# Design review: a nanobody against an SprT family metalloprotease

Target, an SprT family zinc-dependent metalloprotease from Actinomycetes (possibly one domain of it): MNLSDAHALATHLVRHHGLTGWSVGWDNARRRAGLCRHQNRMISLSRHLVALYDAEQVREVVLHEIAHALVGPAHQHDAVWRATARRIGCTGRREIPPDAPRPPAPWVGRCPRGHEFERFRRPPGPASCSACSARFDQRFLIEWHRRGVGGTT

Starting binder, a 125-residue nanobody: QVQLVETGGGLVQTGGSLRLSCKASGRTSIIFAMGWFRQAPGKERDFVAKIDLYIGEATYADSVKGRFTISRDNASNMVYLLMNNLKPEDTAVYYCAAMRLSRLDGTRAEDFDYWGQGTQVTVSS

Co-folded model of the target and the binder:
Amino acid sequence: MNLSDAHALATHLVRHHGLTGWSVGWDNARRRAGLCRHQNRMISLSRHLVALYDAEQVREVVLHEIAHALVGPAHQHDAVWRATARRIGCTGRREIPPDAPRPPAPWVGRCPRGHEFERFRRPPGPASCSACSARFDQRFLIEWHRRGVGGTT
Amino acid sequence: QVQLVETGGGLVQTGGSLRLSCKASGRTSIIFAMGWFRQAPGKERDFVAKIDLYIGEATYADSVKGRFTISRDNASNMVYLLMNNLKPEDTAVYYCAAMRLSRLDGTRAEDFDYWGQGTQVTVSS
Repeated sequence: MNLSDAHALATHLVRHHGLTGWSVGWDNARRRAGLCRHQNRMISLSRHLVALYDAEQVREVVLHEIAHALVGPAHQHDAVWRATARRIGCTGRREIPPDAPRPPAPWVGRCPRGHEFERFRRPPGPASCSACSARFDQRFLIEWHRRGVGGTT
Repeated sequence: QVQLVETGGGLVQTGGSLRLSCKASGRTSIIFAMGWFRQAPGKERDFVAKIDLYIGEATYADSVKGRFTISRDNASNMVYLLMNNLKPEDTAVYYCAAMRLSRLDGTRAEDFDYWGQGTQVTVSS
């Protein structure tokens, strides 16, 4: 979703649910889409994950954080939080579904047989393809490179 | 940026019913409400109904309140107008329209940014 459209959607939902003095902001998280900052009265959204989401996925994330704002910081994902989330039209799930869009991993690896791998961190040392051999085998060493070398994707 | 296509118009007798459909396509994330206007020959476009796409609140013109129902299906990007107890004065070209967030409280034609081509509804005596 375009980030300015997502900010407009989030602001609309925050206003509708009566969160006076609350704002919508951005962060650089890559593994969580939203955060409720009670001290700052701010719903913070991942610019990376929201850029990959559709409008219904953004709505789900925002309502999840609105439910936290409505019930207060003493409630994680307990029965009070779940009841509030359902009332405002959130699914009440704690986590984004496994099939949800995610940012591509920065590190891409390929074995000599063409099997592909992804990692979020630079690999710490030599790794071999688990698809070619269940044990470490130097014949199937994975060659790693950083995604985006050459400027596209 | 946004395309709107109406279907479901036609000829119906007084007291009859029709359901109009509008499909939104393109960059639909920029629209926050969809609705219907109607235009009889030689008249201005009159507001009929609108629905907020994310909250689901509906607004109706007084002339159709209790007879018309607007609904949405976000999964298909569809908005529907169920028209019951139709009268000859309901005869018009019906236009689907969509609006951005900055105009969301408006019900005037100038508050709507995107328009369909219209579908004819004719109510016979």

The site consists of target Met1 and Asn2 in a loop, and Asp5, Ala8, Leu9, His12, Leu13, His16, Ala55 and Arg59 in helices. Numbering runs sequentially along each chain, without an antibody scheme. All structures and effects come from comparing computed models, and none is measured.

In the starting binder's CDR1, Arg27 forms a salt bridge with target Asp5, while Ser29 and Phe32 lie against the target's first residues and adjoining helix. CDR2 contributes Asp52, Tyr54 and Ile55, CDR3 contributes Leu101, and framework Asn74 hydrogen-bonds to target Glu56. This design is the current lead going in.

## 1. Polar rings in CDR1 and CDR2

Phe32→Tyr/Ile55→His makes predicted affinity much lower. In the lead, Phe32 packs against target Ala8, Leu9 and His12, and Ile55 against target His12 and His16. Both mutations bring polar groups into these contacts, which may be costly to bury. The variant has no reliable pose to confirm this and is dropped.

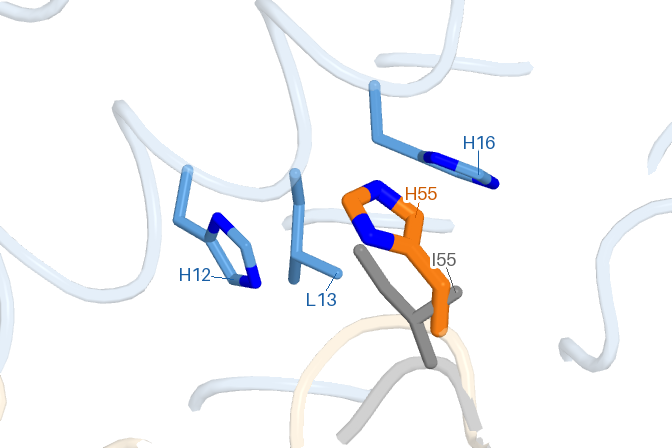
Ile55→His is overlaid on the lead's pose near target His12, Leu13 and His16, with the old side chain gray, the new one orange and the target blue. Only one of the repeated predictions is pictured each time, with dashes for its possible hydrogen bonds; only those that persist from model to model count as bonds in the text.

## 2. Positions 32 and 101

With Phe32→Asp/Leu101→Phe, predicted affinity is far lower. The binder's Phe32 and Leu101 share target Ala8 and His12. Aspartate would put a charge on a largely greasy patch, and phenylalanine may crowd it. The model cannot place the variant confidently, and the lead stands.

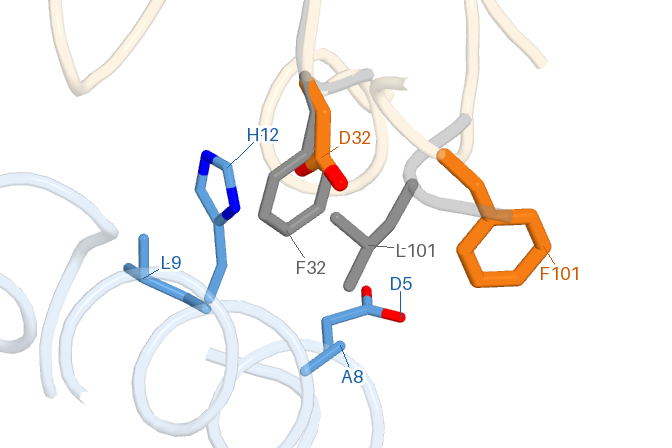
Phe32→Asp/Leu101→Phe is overlaid on the lead's pose beside target Asp5, Ala8, Leu9 and His12.

## 3. Rearranging the aromatics

Phe32→Trp/Asp52→Trp/Tyr54→Asn/Glu57→Tyr also gives much lower predicted affinity. The lead's Asp52 hydrogen-bonds to target His12, and its Tyr54 rests on target Leu9 and Ala55, with a backbone hydrogen bond to target Arg59. Binder Glu57 only grazes target His16. Losing both the carboxylate and the Tyr54 ring could explain the result, but no dependable pose emerges. Nothing is kept.

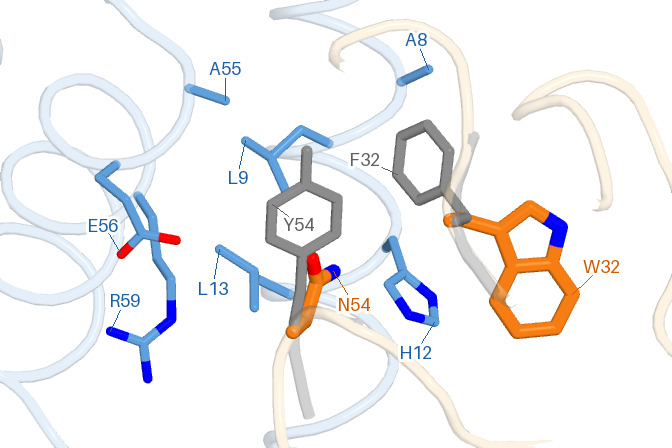
Tyr54→Asn and Phe32→Trp are overlaid on the lead's pose near target Leu9, His12, Ala55 and Arg59.

## 4. Charges in CDR1, with changes at 54 and 101

Predicted affinity is lower for Ile30→Lys/Phe32→Asp/Tyr54→Phe/Leu101→Gln. Binder Ile30 just brushes target Asp5, so lysine could in principle pair with it. However, both nonpolar side chains on target Ala8 become polar, which probably outweighs any gain. The pose is uncertain and the lead is unchanged.

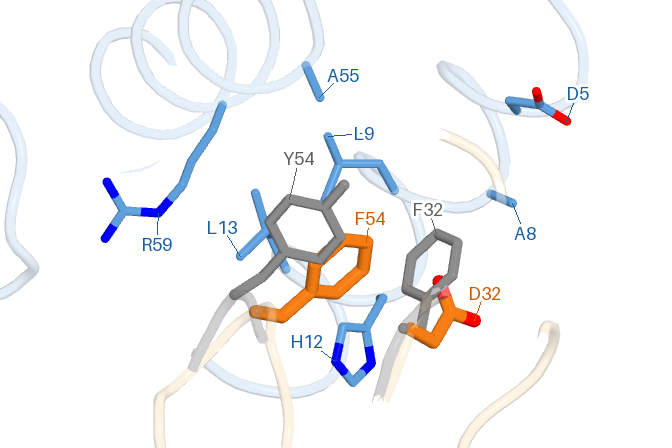
Tyr54→Phe and Phe32→Asp are overlaid on the lead's pose near target Ala8, Leu9, His12 and Arg59.

## 5. All three CDRs

Ser29→Tyr/Asp52→Leu/Tyr54→Phe/Leu104→Ile leaves predicted affinity far lower. The lead's Ser29 packs on target Met1 and hydrogen-bonds to target Asp5, whereas its Leu104 hardly reaches target His12. Tyrosine may not fit in the serine's place, and leucine cannot reproduce Asp52's hydrogen bond. The variant finds no convincing pose and is discarded.

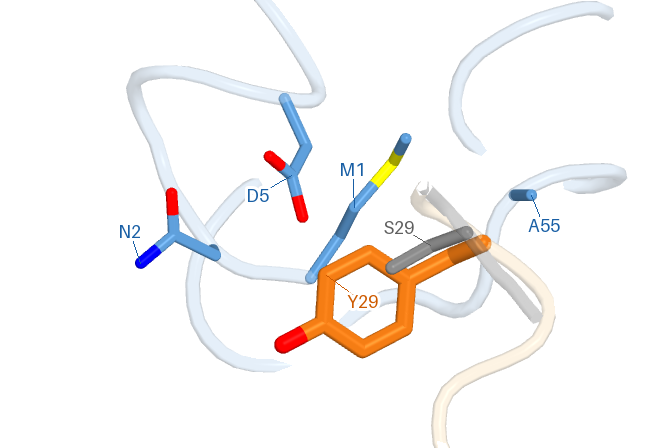
Ser29→Tyr is overlaid on the lead's pose beside target Met1, Asn2, Asp5 and Ala55.

## 6. Two acids in CDR2

For Tyr54→Asp/Ile55→Glu, predicted affinity is much lower. Acids might seem to suit target Arg59 and the nearby histidines, but the binder residues they replace pack against target Leu9, Ala55, His12 and His16. That nonpolar coverage appears to matter more than possible charge pairing. No trustworthy pose results, and the lead stays.

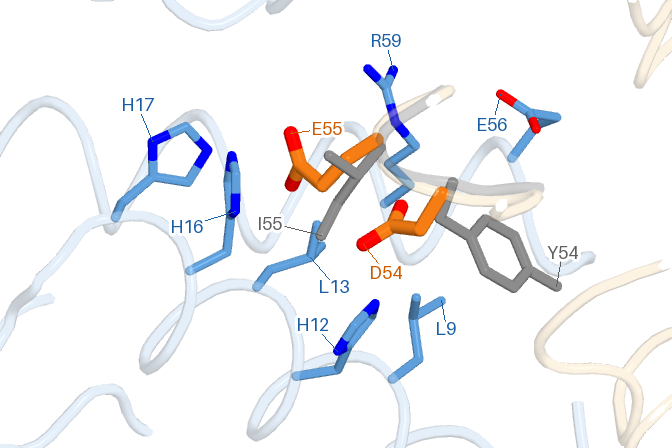
Tyr54→Asp/Ile55→Glu is overlaid on the lead's pose near target Leu9, His12, His16 and Arg59.

## 7. Positions 29 and 101

Ser29→Tyr/Leu101→Met yields lower predicted affinity. Methionine keeps position 101 hydrophobic, so replacing the serine beside target Met1 and Asp5 with a large ring is the likelier problem. The pair is not separated, though, and its placement is unreliable. It is set aside.

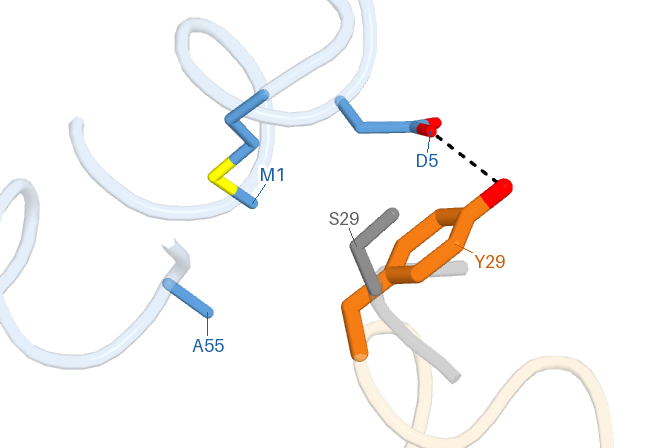
Ser29→Tyr is shown with target Met1, Asp5 and Ala55.

## 8. Positions 32 and 104

Predicted affinity comes out lower with Phe32→Trp/Leu104→Thr. Since binder Leu104 makes so little contact, suspicion falls on tryptophan, which may be too large for Phe32's place over target Ala8, Leu9 and His12. The modelled pose is too uncertain to tell, and neither mutation is kept.

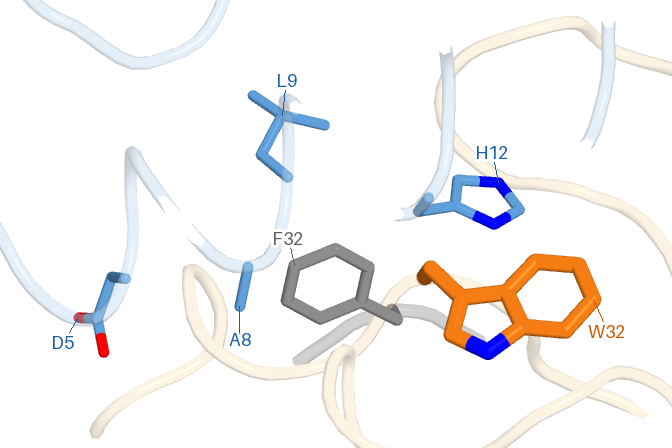
Phe32→Trp is shown with target Asp5, Ala8, Leu9 and His12.

## 9. Side-chain size across the CDRs

Phe32→Leu/Ile55→Val/Met99→Ile/Ser102→Gly gives higher predicted affinity, and this variant becomes the current lead. The binder shifts on the target. Leu32 now packs only on target His12, and Val55 only on target His16. Binder Gly102 lightly touches target Ala8, where serine had no steady contact, and position 99 has none before or after.

Unmutated binder residues change partners too. Arg100 gains a salt bridge to target Asp5 as Ser29 loses its hydrogen bond there, and Leu101 trades target His12 for Leu9. Smaller side chains plausibly let CDR3 settle against the helix, although no single mutation can take the credit.

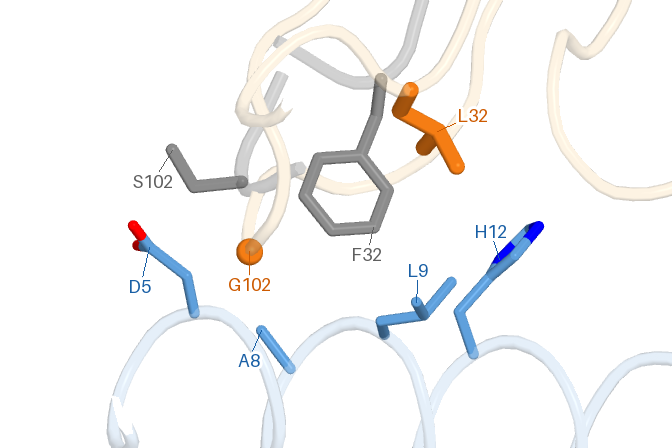
Phe32→Leu and Ser102→Gly are shown with target Asp5, Ala8, Leu9 and His12.

## 10. Positions 29 and 58

With Ser29→Gly/Ala58→Thr, predicted affinity is higher again, and both mutations carry forward. In the shifted pose, binder Ser29 only skims target Ala55, so there is no hydrogen bond left to lose. Glycine skims both target Met1 and Ala55 and may let the loop relax. Binder position 58 has no steady contact either way, so the contacts explain little of the gain.

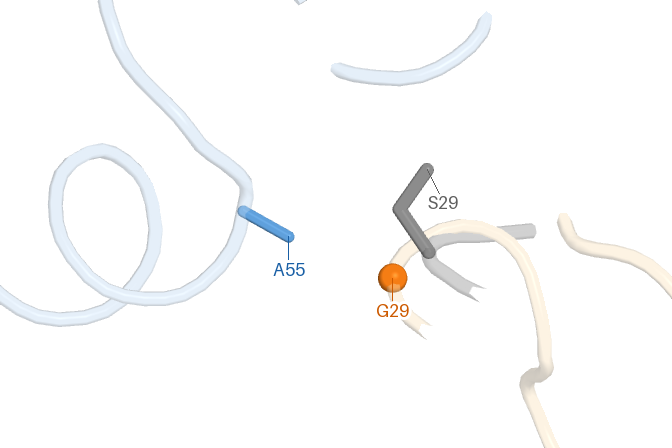
Ser29→Gly is shown beside target Ala55.

## 11. Residues outside the interface

Met34→Ile/Leu53→Trp/Leu104→Pro/Ala109→Pro takes predicted affinity higher and becomes the current lead. None of these binder positions steadily touches the target, before or after. Prolines could stiffen CDR3, and the other two mutations could alter packing beneath the loops, but this is conjecture.

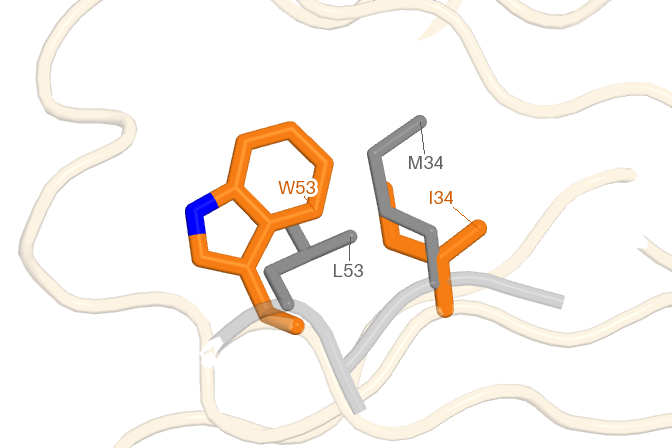
Met34→Ile and Leu53→Trp are shown, with no target residue close enough to be drawn.

## 12. Four ring side chains

Predicted affinity is far lower for Gly29→Trp/Leu32→Tyr/Asp52→Tyr/Arg100→His. The lead's Leu32 and Asp52 both meet target His12, and its Arg100 pairs with target Asp5. The variant adds bulk at 29, 32 and 52 and swaps arginine for a shorter, mostly neutral side chain. Any of these could hurt, and no reliable pose distinguishes them. The lead is retained.

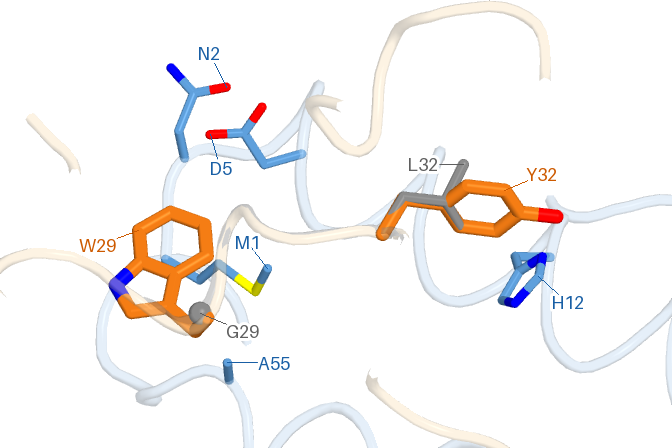
Gly29→Trp and Leu32→Tyr are overlaid on the lead's pose near target Met1, Asp5, His12 and Ala55.

## 13. Neighbors in CDR3

Leu101→Ala/Gly102→Ser results in much lower predicted affinity. Alanine is probably too short to match the binder's Leu101 in covering target Ala8 and Leu9, and serine restores a side chain where Gly102 approaches target Ala8. Smaller is evidently not always better. The variant has no well-defined pose and is dropped.

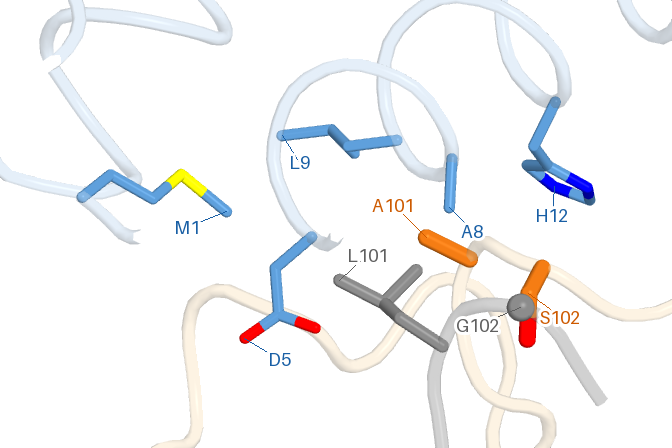
Leu101→Ala/Gly102→Ser is shown with target Asp5, Ala8, Leu9 and His12.

## 14. Positions 29 and 52

For Gly29→Met/Asp52→Glu, predicted affinity is far lower. Glutamate keeps the charge of binder Asp52, but its extra carbon may misalign the hydrogen bond to target His12. Methionine could equally crowd target Met1 and Ala55. With the pose unresolved, both explanations remain open, and the lead holds.

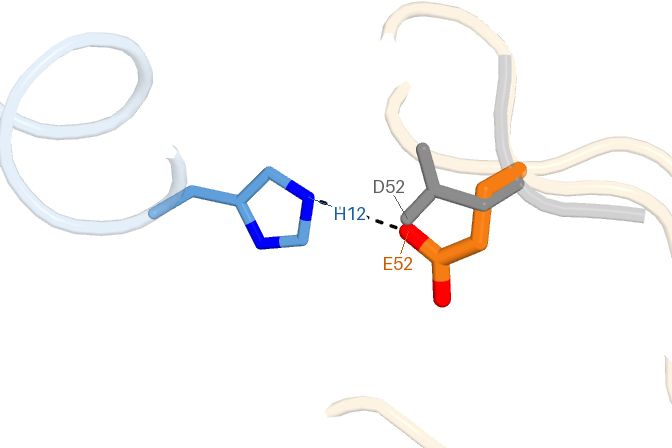
Asp52→Glu is shown beside target His12.

## 15. Positions 30, 52, 54 and 100

Ile30→Tyr/Asp52→Arg/Tyr54→Phe/Arg100→Pro makes predicted affinity much lower. In the lead, Ile30 grazes target Asp5 and Tyr54 packs on target Leu9 and Arg59. The likelier damage lies elsewhere: arginine reverses the charge facing target His12, and proline cannot form Arg100's salt bridge to target Asp5. The variant cannot be placed with confidence and is not kept.

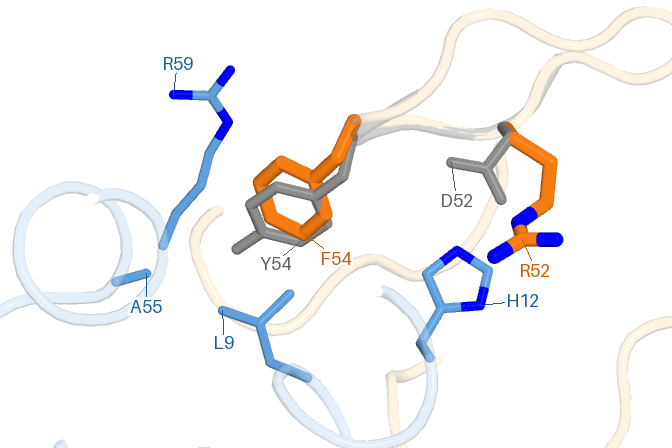
Tyr54→Phe and Asp52→Arg are overlaid on the lead's pose near target Leu9, His12, Ala55 and Arg59.

## What the target wants

The best design comes from step 11 and carries the mutations of steps 9, 10 and 11. Its predicted affinity is far higher than the starting binder's, though confidence in the modelled interface is only moderate.

Final sequence: QVQLVETGGGLVQTGGSLRLSCKASGRTGIILAIGWFRQAPGKERDFVAKIDWYVGETTYADSVKGRFTISRDNASNMVYLLMNNLKPEDTAVYYCAAIRLGRPDGTRPEDFDYWGQGTQVTVSS

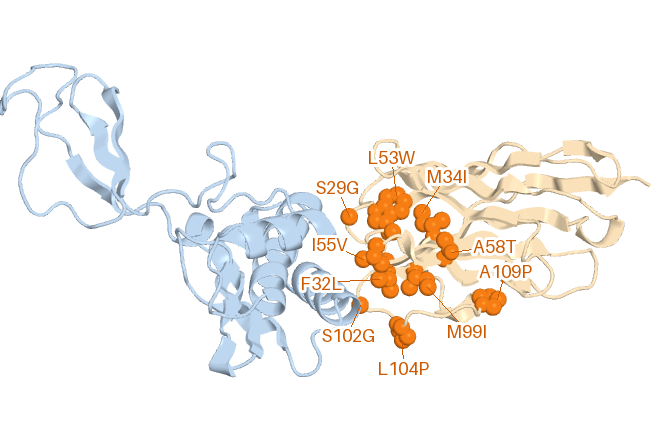
The whole final complex shows the target in pale blue, the binder in pale orange and side chains that differ from the start as orange spheres.

The predictions favor polar anchors around compact nonpolar packing. Binder Arg27 and Arg100 supply positive charge to target Asp5, and the short acid Asp52 hydrogen-bonds to target His12. Medium or small aliphatic residues cover the helix: Leu101 on target Ala8 and Leu9, Leu32 on target His12, and Val55 on target His16. The binder's Tyr54 lays a ring against target Leu9 and Arg59, while glycine appears to suit binder positions 29 and 102.

The predictions disfavor bulk at binder position 29, tyrosine or tryptophan at 32, acids at 32, 54 or 55, and replacement of Asp52, Tyr54, Arg100 or Leu101. Every step combines mutations and Arg27 is never varied, so these preferences are inferred from combinations and modelled contacts.